A cysteine sits between a tyrosine and a proline in a loop of our target, a TusA family sulfurtransferase from Poseidonia. That loop and the helices beside it form the site for a 94-residue minibinder. All structures and binding outcomes here are computed, and none has been measured.

The target sequence, which may be one domain of the protein: MAEKKSEVKATHRLDVLGFYCPVPVVKTRQTLHKLTNGDVLEVLADDPETLHDMPLLLNRSQHQLLGIVNENGEIRFTIEVIK

The starting binder: SRLRRAFRRRFGGILGERLEEELDAFIDMLESPYDLLDELIRRMLLNIARRYPRELERYKDDLVRMIRRNLRSRRARRIFDKFMRDYEEVIRNQ

Backbone model:
């Protein structure tokens, strides 16, 4: 029962550091469209608006937000592609 | 898409690289076939307007006309029109 730390390994990575809303969310949507079921996308952003916008985008999709890690001004979203 | 091509044709090279990129992304969301939350669209445009107030004031009427003429989804058009009415009221009350 040891808690399993997330060991979900990303199959793809999207770097949107330095971009402001709406670019990070839109690039994420475009990337998710190109990926295949079972891919895991890691998005690296530093626009704090993404903390609100990314869940809004994903709640209207079948994709699953597996986690958000916000450290030192960098925000990492882990998304499972479900199609 | 028709709207993105019209945008690039009318405004390409005029707005500055970052604003052009942000508006191109906003337009991509407006043409999405998915159901969009009004809140997400409103947040996107408000954030752009906050960063580029002078550029949008200069080009707003032309940009709005171009978007309305080329926006094909009636739902997206209604969302955009509602936002533009609300946005004008917020700006006027400042």

Each variant makes one substitution in the binder and is compared with the reference, the leading design so far. At first, that is the starting binder.

What does Asp28Glu, in the binder's second helix, do? It comes out ahead in the prediction and becomes the reference. Aspartate touches the target's Val26, forms a salt bridge with Arg29 and hydrogen-bonds to Gln30. Glutamate, one carbon longer, gives up Val26 and Arg29 but keeps the hydrogen bond and lies against Gln30. The binder's neighbouring loop also adjusts, bringing its Leu36 onto the target's Arg29, so the gain may be partly indirect.

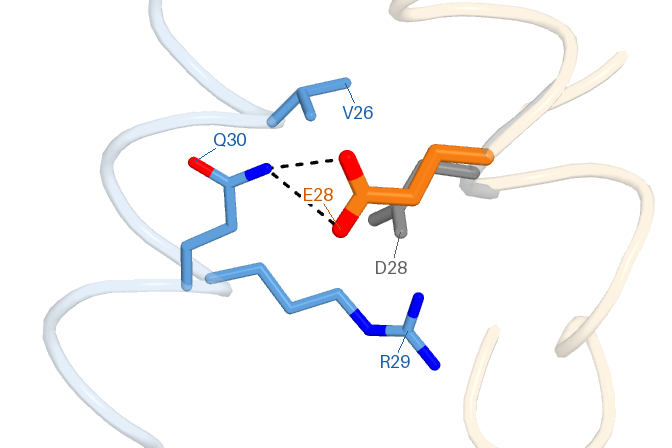
Asp28Glu beside the target's Val26, Arg29 and Gln30, with the old side chain in gray, the new one in orange and target residues in blue. Throughout, dashed lines are the polar contacts of just the one model drawn; the text follows the consensus of the predictions, so the two can differ.

How does Leu36Val fare in that loop? The variant is expected to be a weaker binder, so leucine stays. Both side chains rest against the target's Arg29, and the contacts alone do not explain the difference. Perhaps the shorter valine covers less of arginine's hydrocarbon stem.

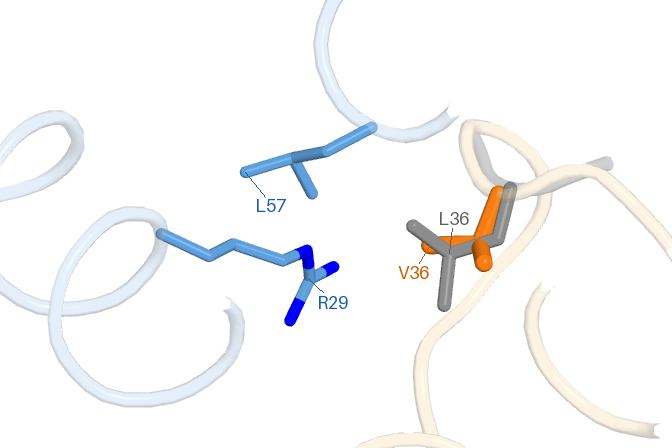
Leu36Val with the target's Arg29 and Leu57.

What about Met29Leu, back in the second helix? It falls far behind in the prediction. Methionine reaches the target's Val26 and Arg29, while leucine reaches only Val26, and the binder's Leu36 moves from Arg29 to the target's Leu57. Both residues are hydrophobic, so methionine's long, flexible shape is probably what counts.

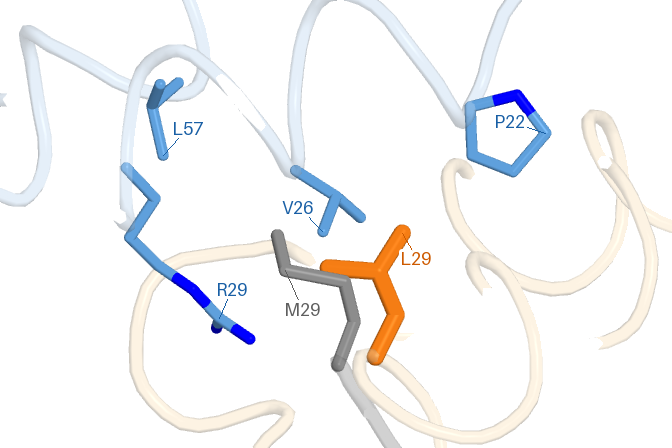
Met29Leu among the target's Pro22, Val26, Arg29 and Leu57.

How does the same helix respond to Ala25Val? A much weaker binder is expected, and the model finds no reliable placement for it. The binder's alanine nestles against the target's Val23 and Val26. Where two helices meet this closely, valine's extra methyl groups may simply have nowhere to go.

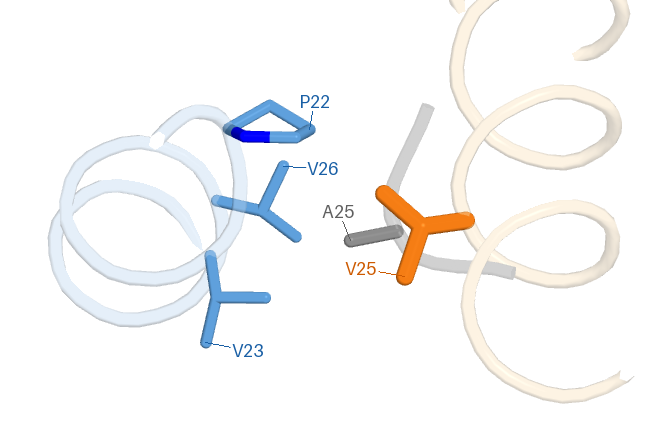
Ala25Val facing the target's Pro22, Val23 and Val26.

What happens with Leu40Val, in the third helix? The prediction puts it well behind the reference. Leucine spans the target's Asp53, Leu56 and Leu57, but valine touches only Leu56. The shorter side chain likely leaves this largely hydrophobic patch underfilled, and it is also less at home in a helix.

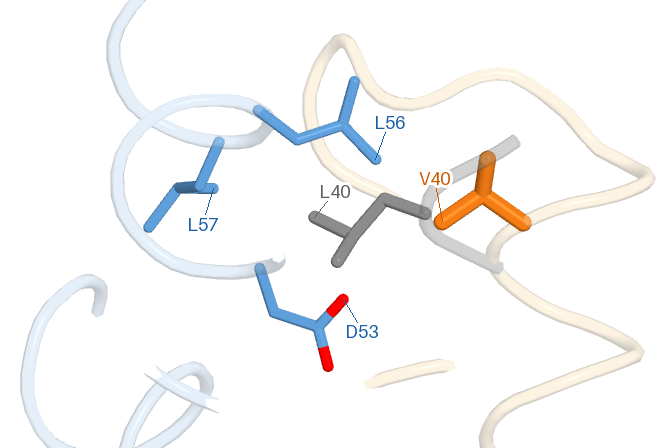
Leu40Val with the target's Asp53, Leu56 and Leu57.

Is Arg51Lys any different? It too comes out far behind in the prediction, this time without a dependable pose. The binder's arginine lies against the target's Tyr20 and hydrogen-bonds to the backbone of Cys21. Lysine keeps the charge but lacks the flat guanidinium group, which may be needed to do both jobs at once.

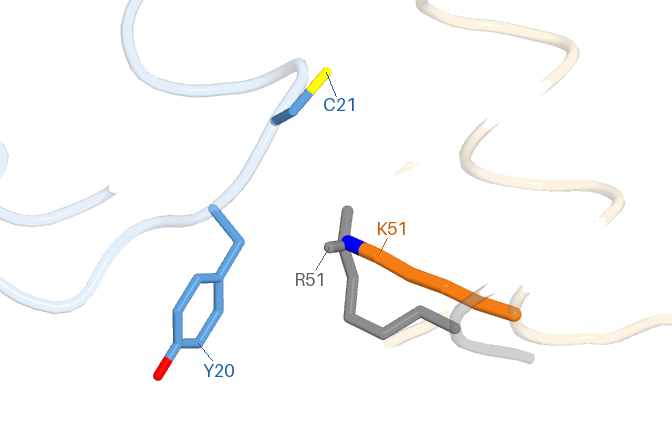
Arg51Lys next to the target's Tyr20 and Cys21.

Where does Glu22Leu, in the second helix, leave the design? It is expected to bind much more weakly, and its position on the target becomes uncertain. The binder's glutamate touches the target's Pro22, which might seem a natural partner for leucine. The contacts offer no clear explanation, though the position may need a polar tip.

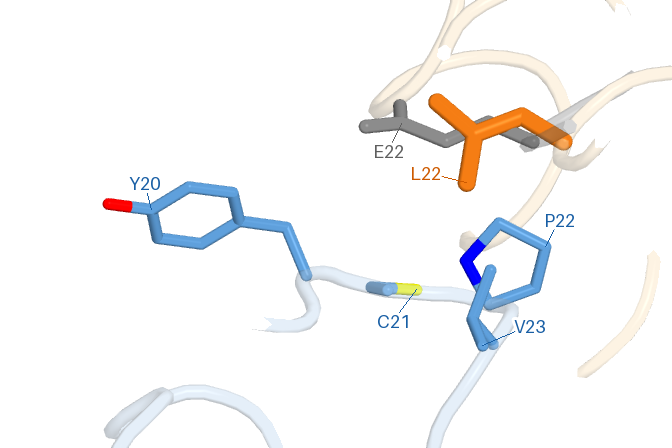
Glu22Leu near the target's Tyr20, Cys21, Pro22 and Val23.

And Met44Ala, in the third helix? This variant is expected to be a stronger binder and takes over as the reference. Methionine touches the target's Cys21, Pro22 and Val25, whereas alanine meets only Pro22. Meanwhile the binder's Ala25 gains Pro22, its Glu28 gains Val26 and its Glu22 shifts from Pro22 to Val23. Removing bulk seems to let the second helix settle more comfortably, a reminder that a side chain can touch a lot and still fit poorly.

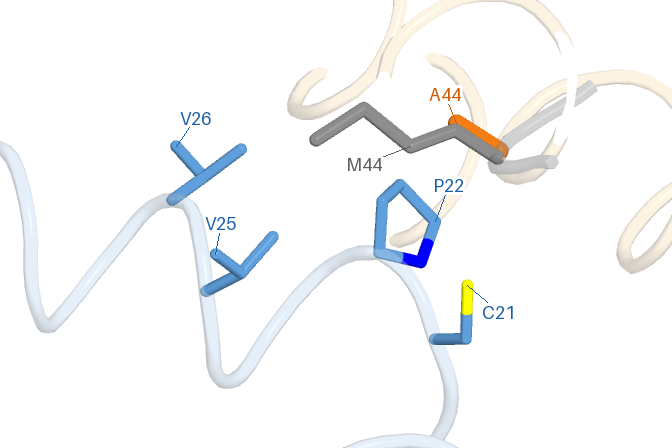
Met44Ala with the target's Cys21, Pro22, Val25 and Val26.

What does Leu37Glu do to the binder's loop? It moves ahead in the prediction and joins the two earlier substitutions in the reference. Leucine rests on the target's Leu56, Asn59 and Arg60. Glutamate still leans on Leu56 and Arg60 but now hydrogen-bonds to Asn59. That bond plausibly explains the gain, and a negative charge may also suit the neighbourhood of Arg60.

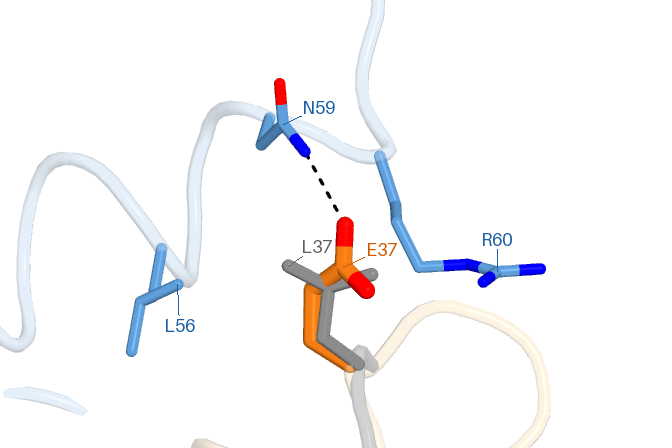
Leu37Glu beside the target's Leu56, Asn59 and Arg60.

How does Met29Leu behave in this updated reference? It comes out behind in the prediction again, though less severely. The binder's methionine now bridges the target's Pro22 and Val26, and leucine once more holds only Val26. Its shorter reach looks like the problem in both settings, so methionine stays.

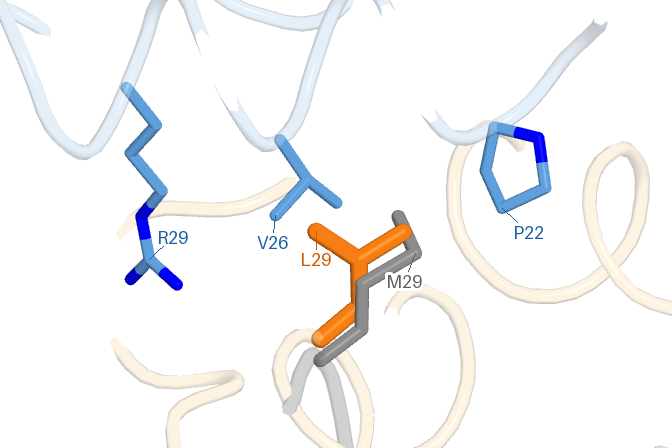
Met29Leu in the updated binder, with the target's Pro22, Val26 and Arg29.

What is the effect of Asn47Ser, in the third helix? The prediction is about level, and the reference stands. Asparagine touches the target's Cys21 and Glu49, and the smaller serine keeps only Cys21. The contact with Glu49 apparently contributes little.

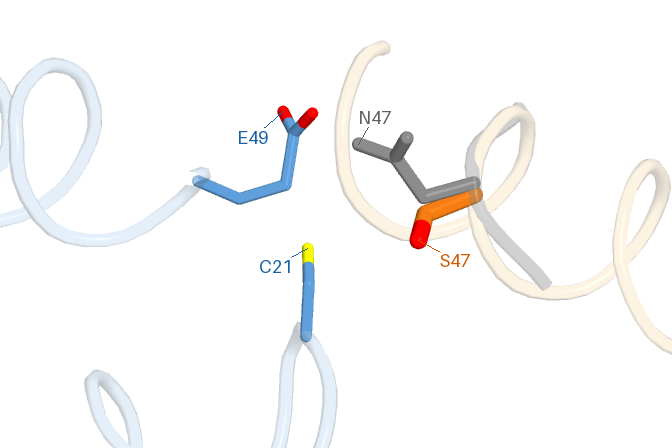
Asn47Ser with the target's Cys21 and Glu49.

What about Arg74Glu, a charge reversal in the fifth helix? Expected binding is essentially unchanged, and it is not carried forward. Neither side chain makes lasting contact with the target, which is probably why the charge matters so little.

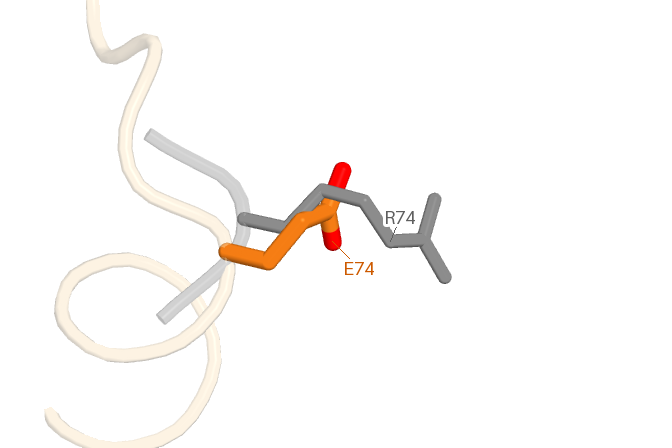
Arg74Glu, with no target residue near enough to be drawn.

How does Ile48Tyr turn out, in the third helix? It drops far behind in the prediction, with no trustworthy bound arrangement. The binder's isoleucine presses on the target's Pro22. Aromatic rings often pair well with proline, but here the larger tyrosine probably cannot fit without pushing the proteins apart.

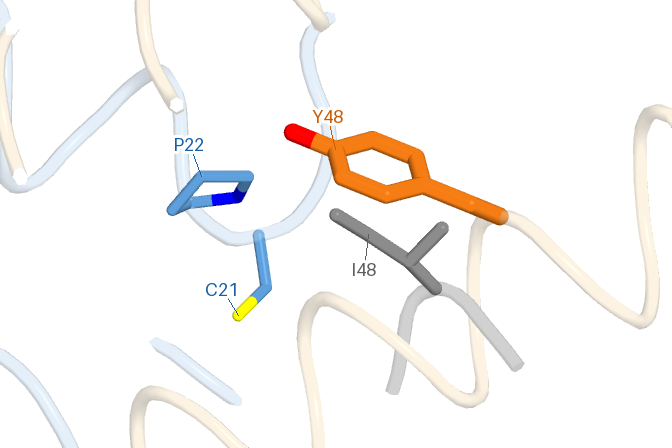
Ile48Tyr facing the target's Cys21 and Pro22.

Does Asn47Met change anything? It roughly ties with the reference in the prediction, so asparagine remains. Methionine touches the same target residues, Cys21 and Glu49. Trading an amide for a longer hydrophobic chain seems to bring neither reward nor cost.

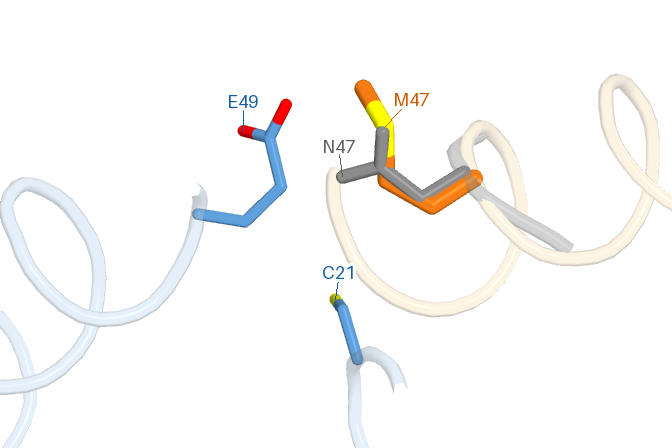
Asn47Met alongside the target's Cys21 and Glu49.

What comes of Glu22Asp? Predicted binding stays about the same, and glutamate is retained. Glutamate lies against the target's Val23, while the shorter aspartate only grazes Tyr20, Pro22 and Val23. Taken with the leucine variant, this suggests that acidic or polar character matters more here than close packing.

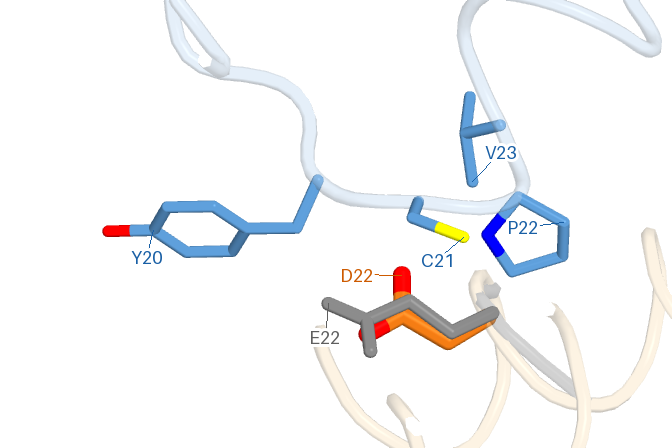
Glu22Asp near the target's Tyr20, Cys21, Pro22 and Val23.

And Asn47His? The prediction shows no real change, and the reference stays as it is. Histidine keeps asparagine's contacts with the target's Cys21 and Glu49. With serine, methionine and histidine all tolerated, this position appears undemanding despite lying in the interface.

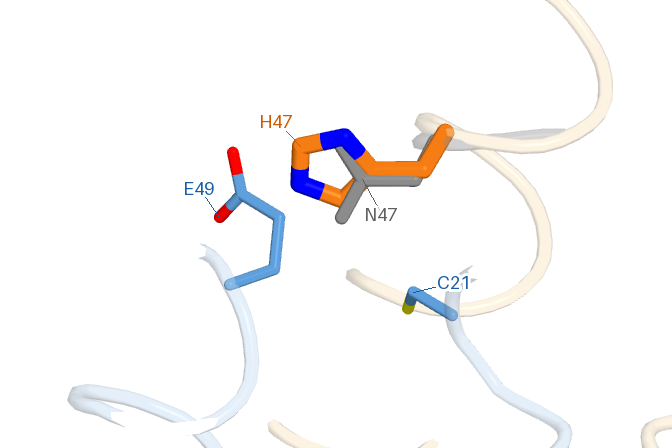
Asn47His with the target's Cys21 and Glu49.

How does Leu36Gln play out in the loop? It is expected to be a far weaker binder. Leucine rests on the target's Arg29, but glutamine ends up against Arg60. The binder's Ser32 loses its backbone hydrogen bond to Arg29, and its Asp35 loses a salt bridge to Arg29 and a hydrogen bond to the target's His33. New salt bridges elsewhere do not make up for this. Given the valine result too, leucine's length and hydrophobicity together probably hold the loop in place.

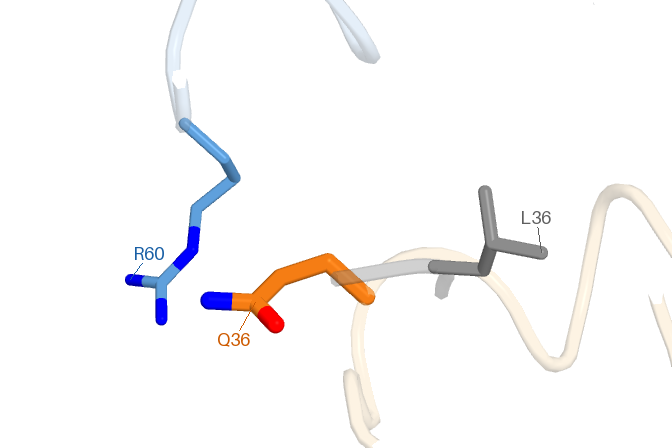
Leu36Gln with the target's Arg60, the old binder overlaid on the new pose.

What does Glu37Tyr do next door? It lands far behind in the prediction. Tyrosine keeps contact with the target's Arg60 but loses glutamate's contact with Leu56 and its hydrogen bond to Asn59. The binder's Glu39 and Leu40 also slip off the target's Leu56 and Leu57, respectively, suggesting that the bulky ring disturbs the start of the third helix.

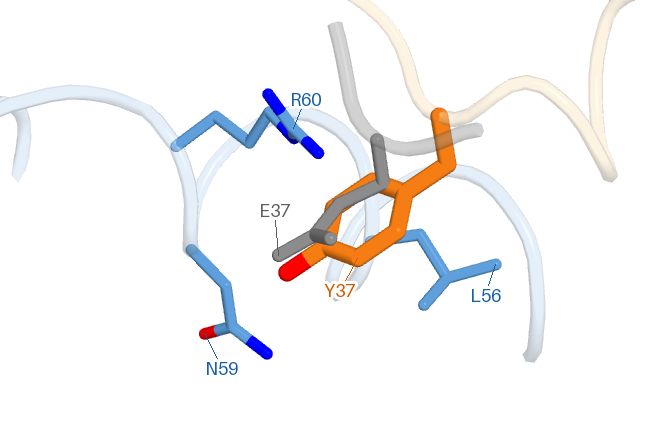
Glu37Tyr beside the target's Leu56, Asn59 and Arg60.

The best design overall is Asp28Glu + Met44Ala + Leu37Glu. It comes out far ahead of the starting binder in the prediction, with a confidently modelled interface.

Its sequence: SRLRRAFRRRFGGILGERLEEELDAFIEMLESPYDLEDELIRRALLNIARRYPRELERYKDDLVRMIRRNLRSRRARRIFDKFMRDYEEVIRNQ

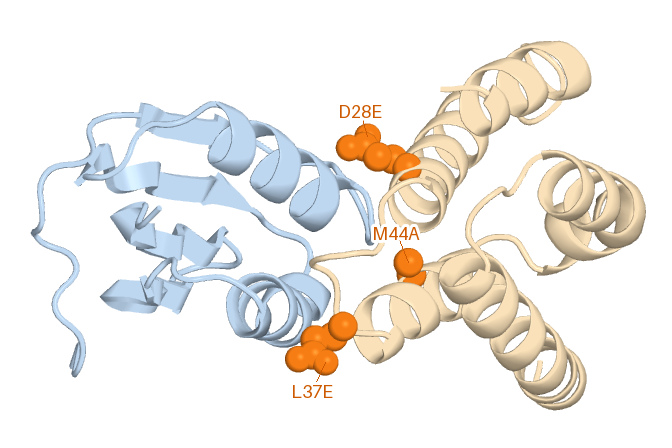
The final complex, with the target in pale blue, the binder in pale orange and the side chains changed by Asp28Glu + Met44Ala + Leu37Glu as orange spheres.

So what does this target want from a binder? The predictions favor a close hydrophobic fit around the target's Pro22, Val23 and Val26, with small alanines at binder positions 25 and 44, a flexible methionine at 29 and isoleucine at 48. They favor leucine at binder position 40, against the target's Leu56 and Leu57, and at 36, against its Arg29.

Around that core, the modelled preference is for arginine at binder position 51 to engage the target's Tyr20 and Cys21, glutamates at 28 and 37 to hydrogen-bond to its Gln30 and Asn59, and an acidic residue at 22. The binder's Arg43 forms salt bridges with the target's Glu49 and Asp53, though no variant tests their value. Binder positions 47 and 74 look permissive.

The predictions argue against extra bulk at binder positions 25, 44 and 48, tyrosine at 37, leucine at 22, glutamine at 36 and shorter side chains at 29, 36 and 40. Even keeping the charge is not enough at 51, where lysine is not expected to stand in for arginine.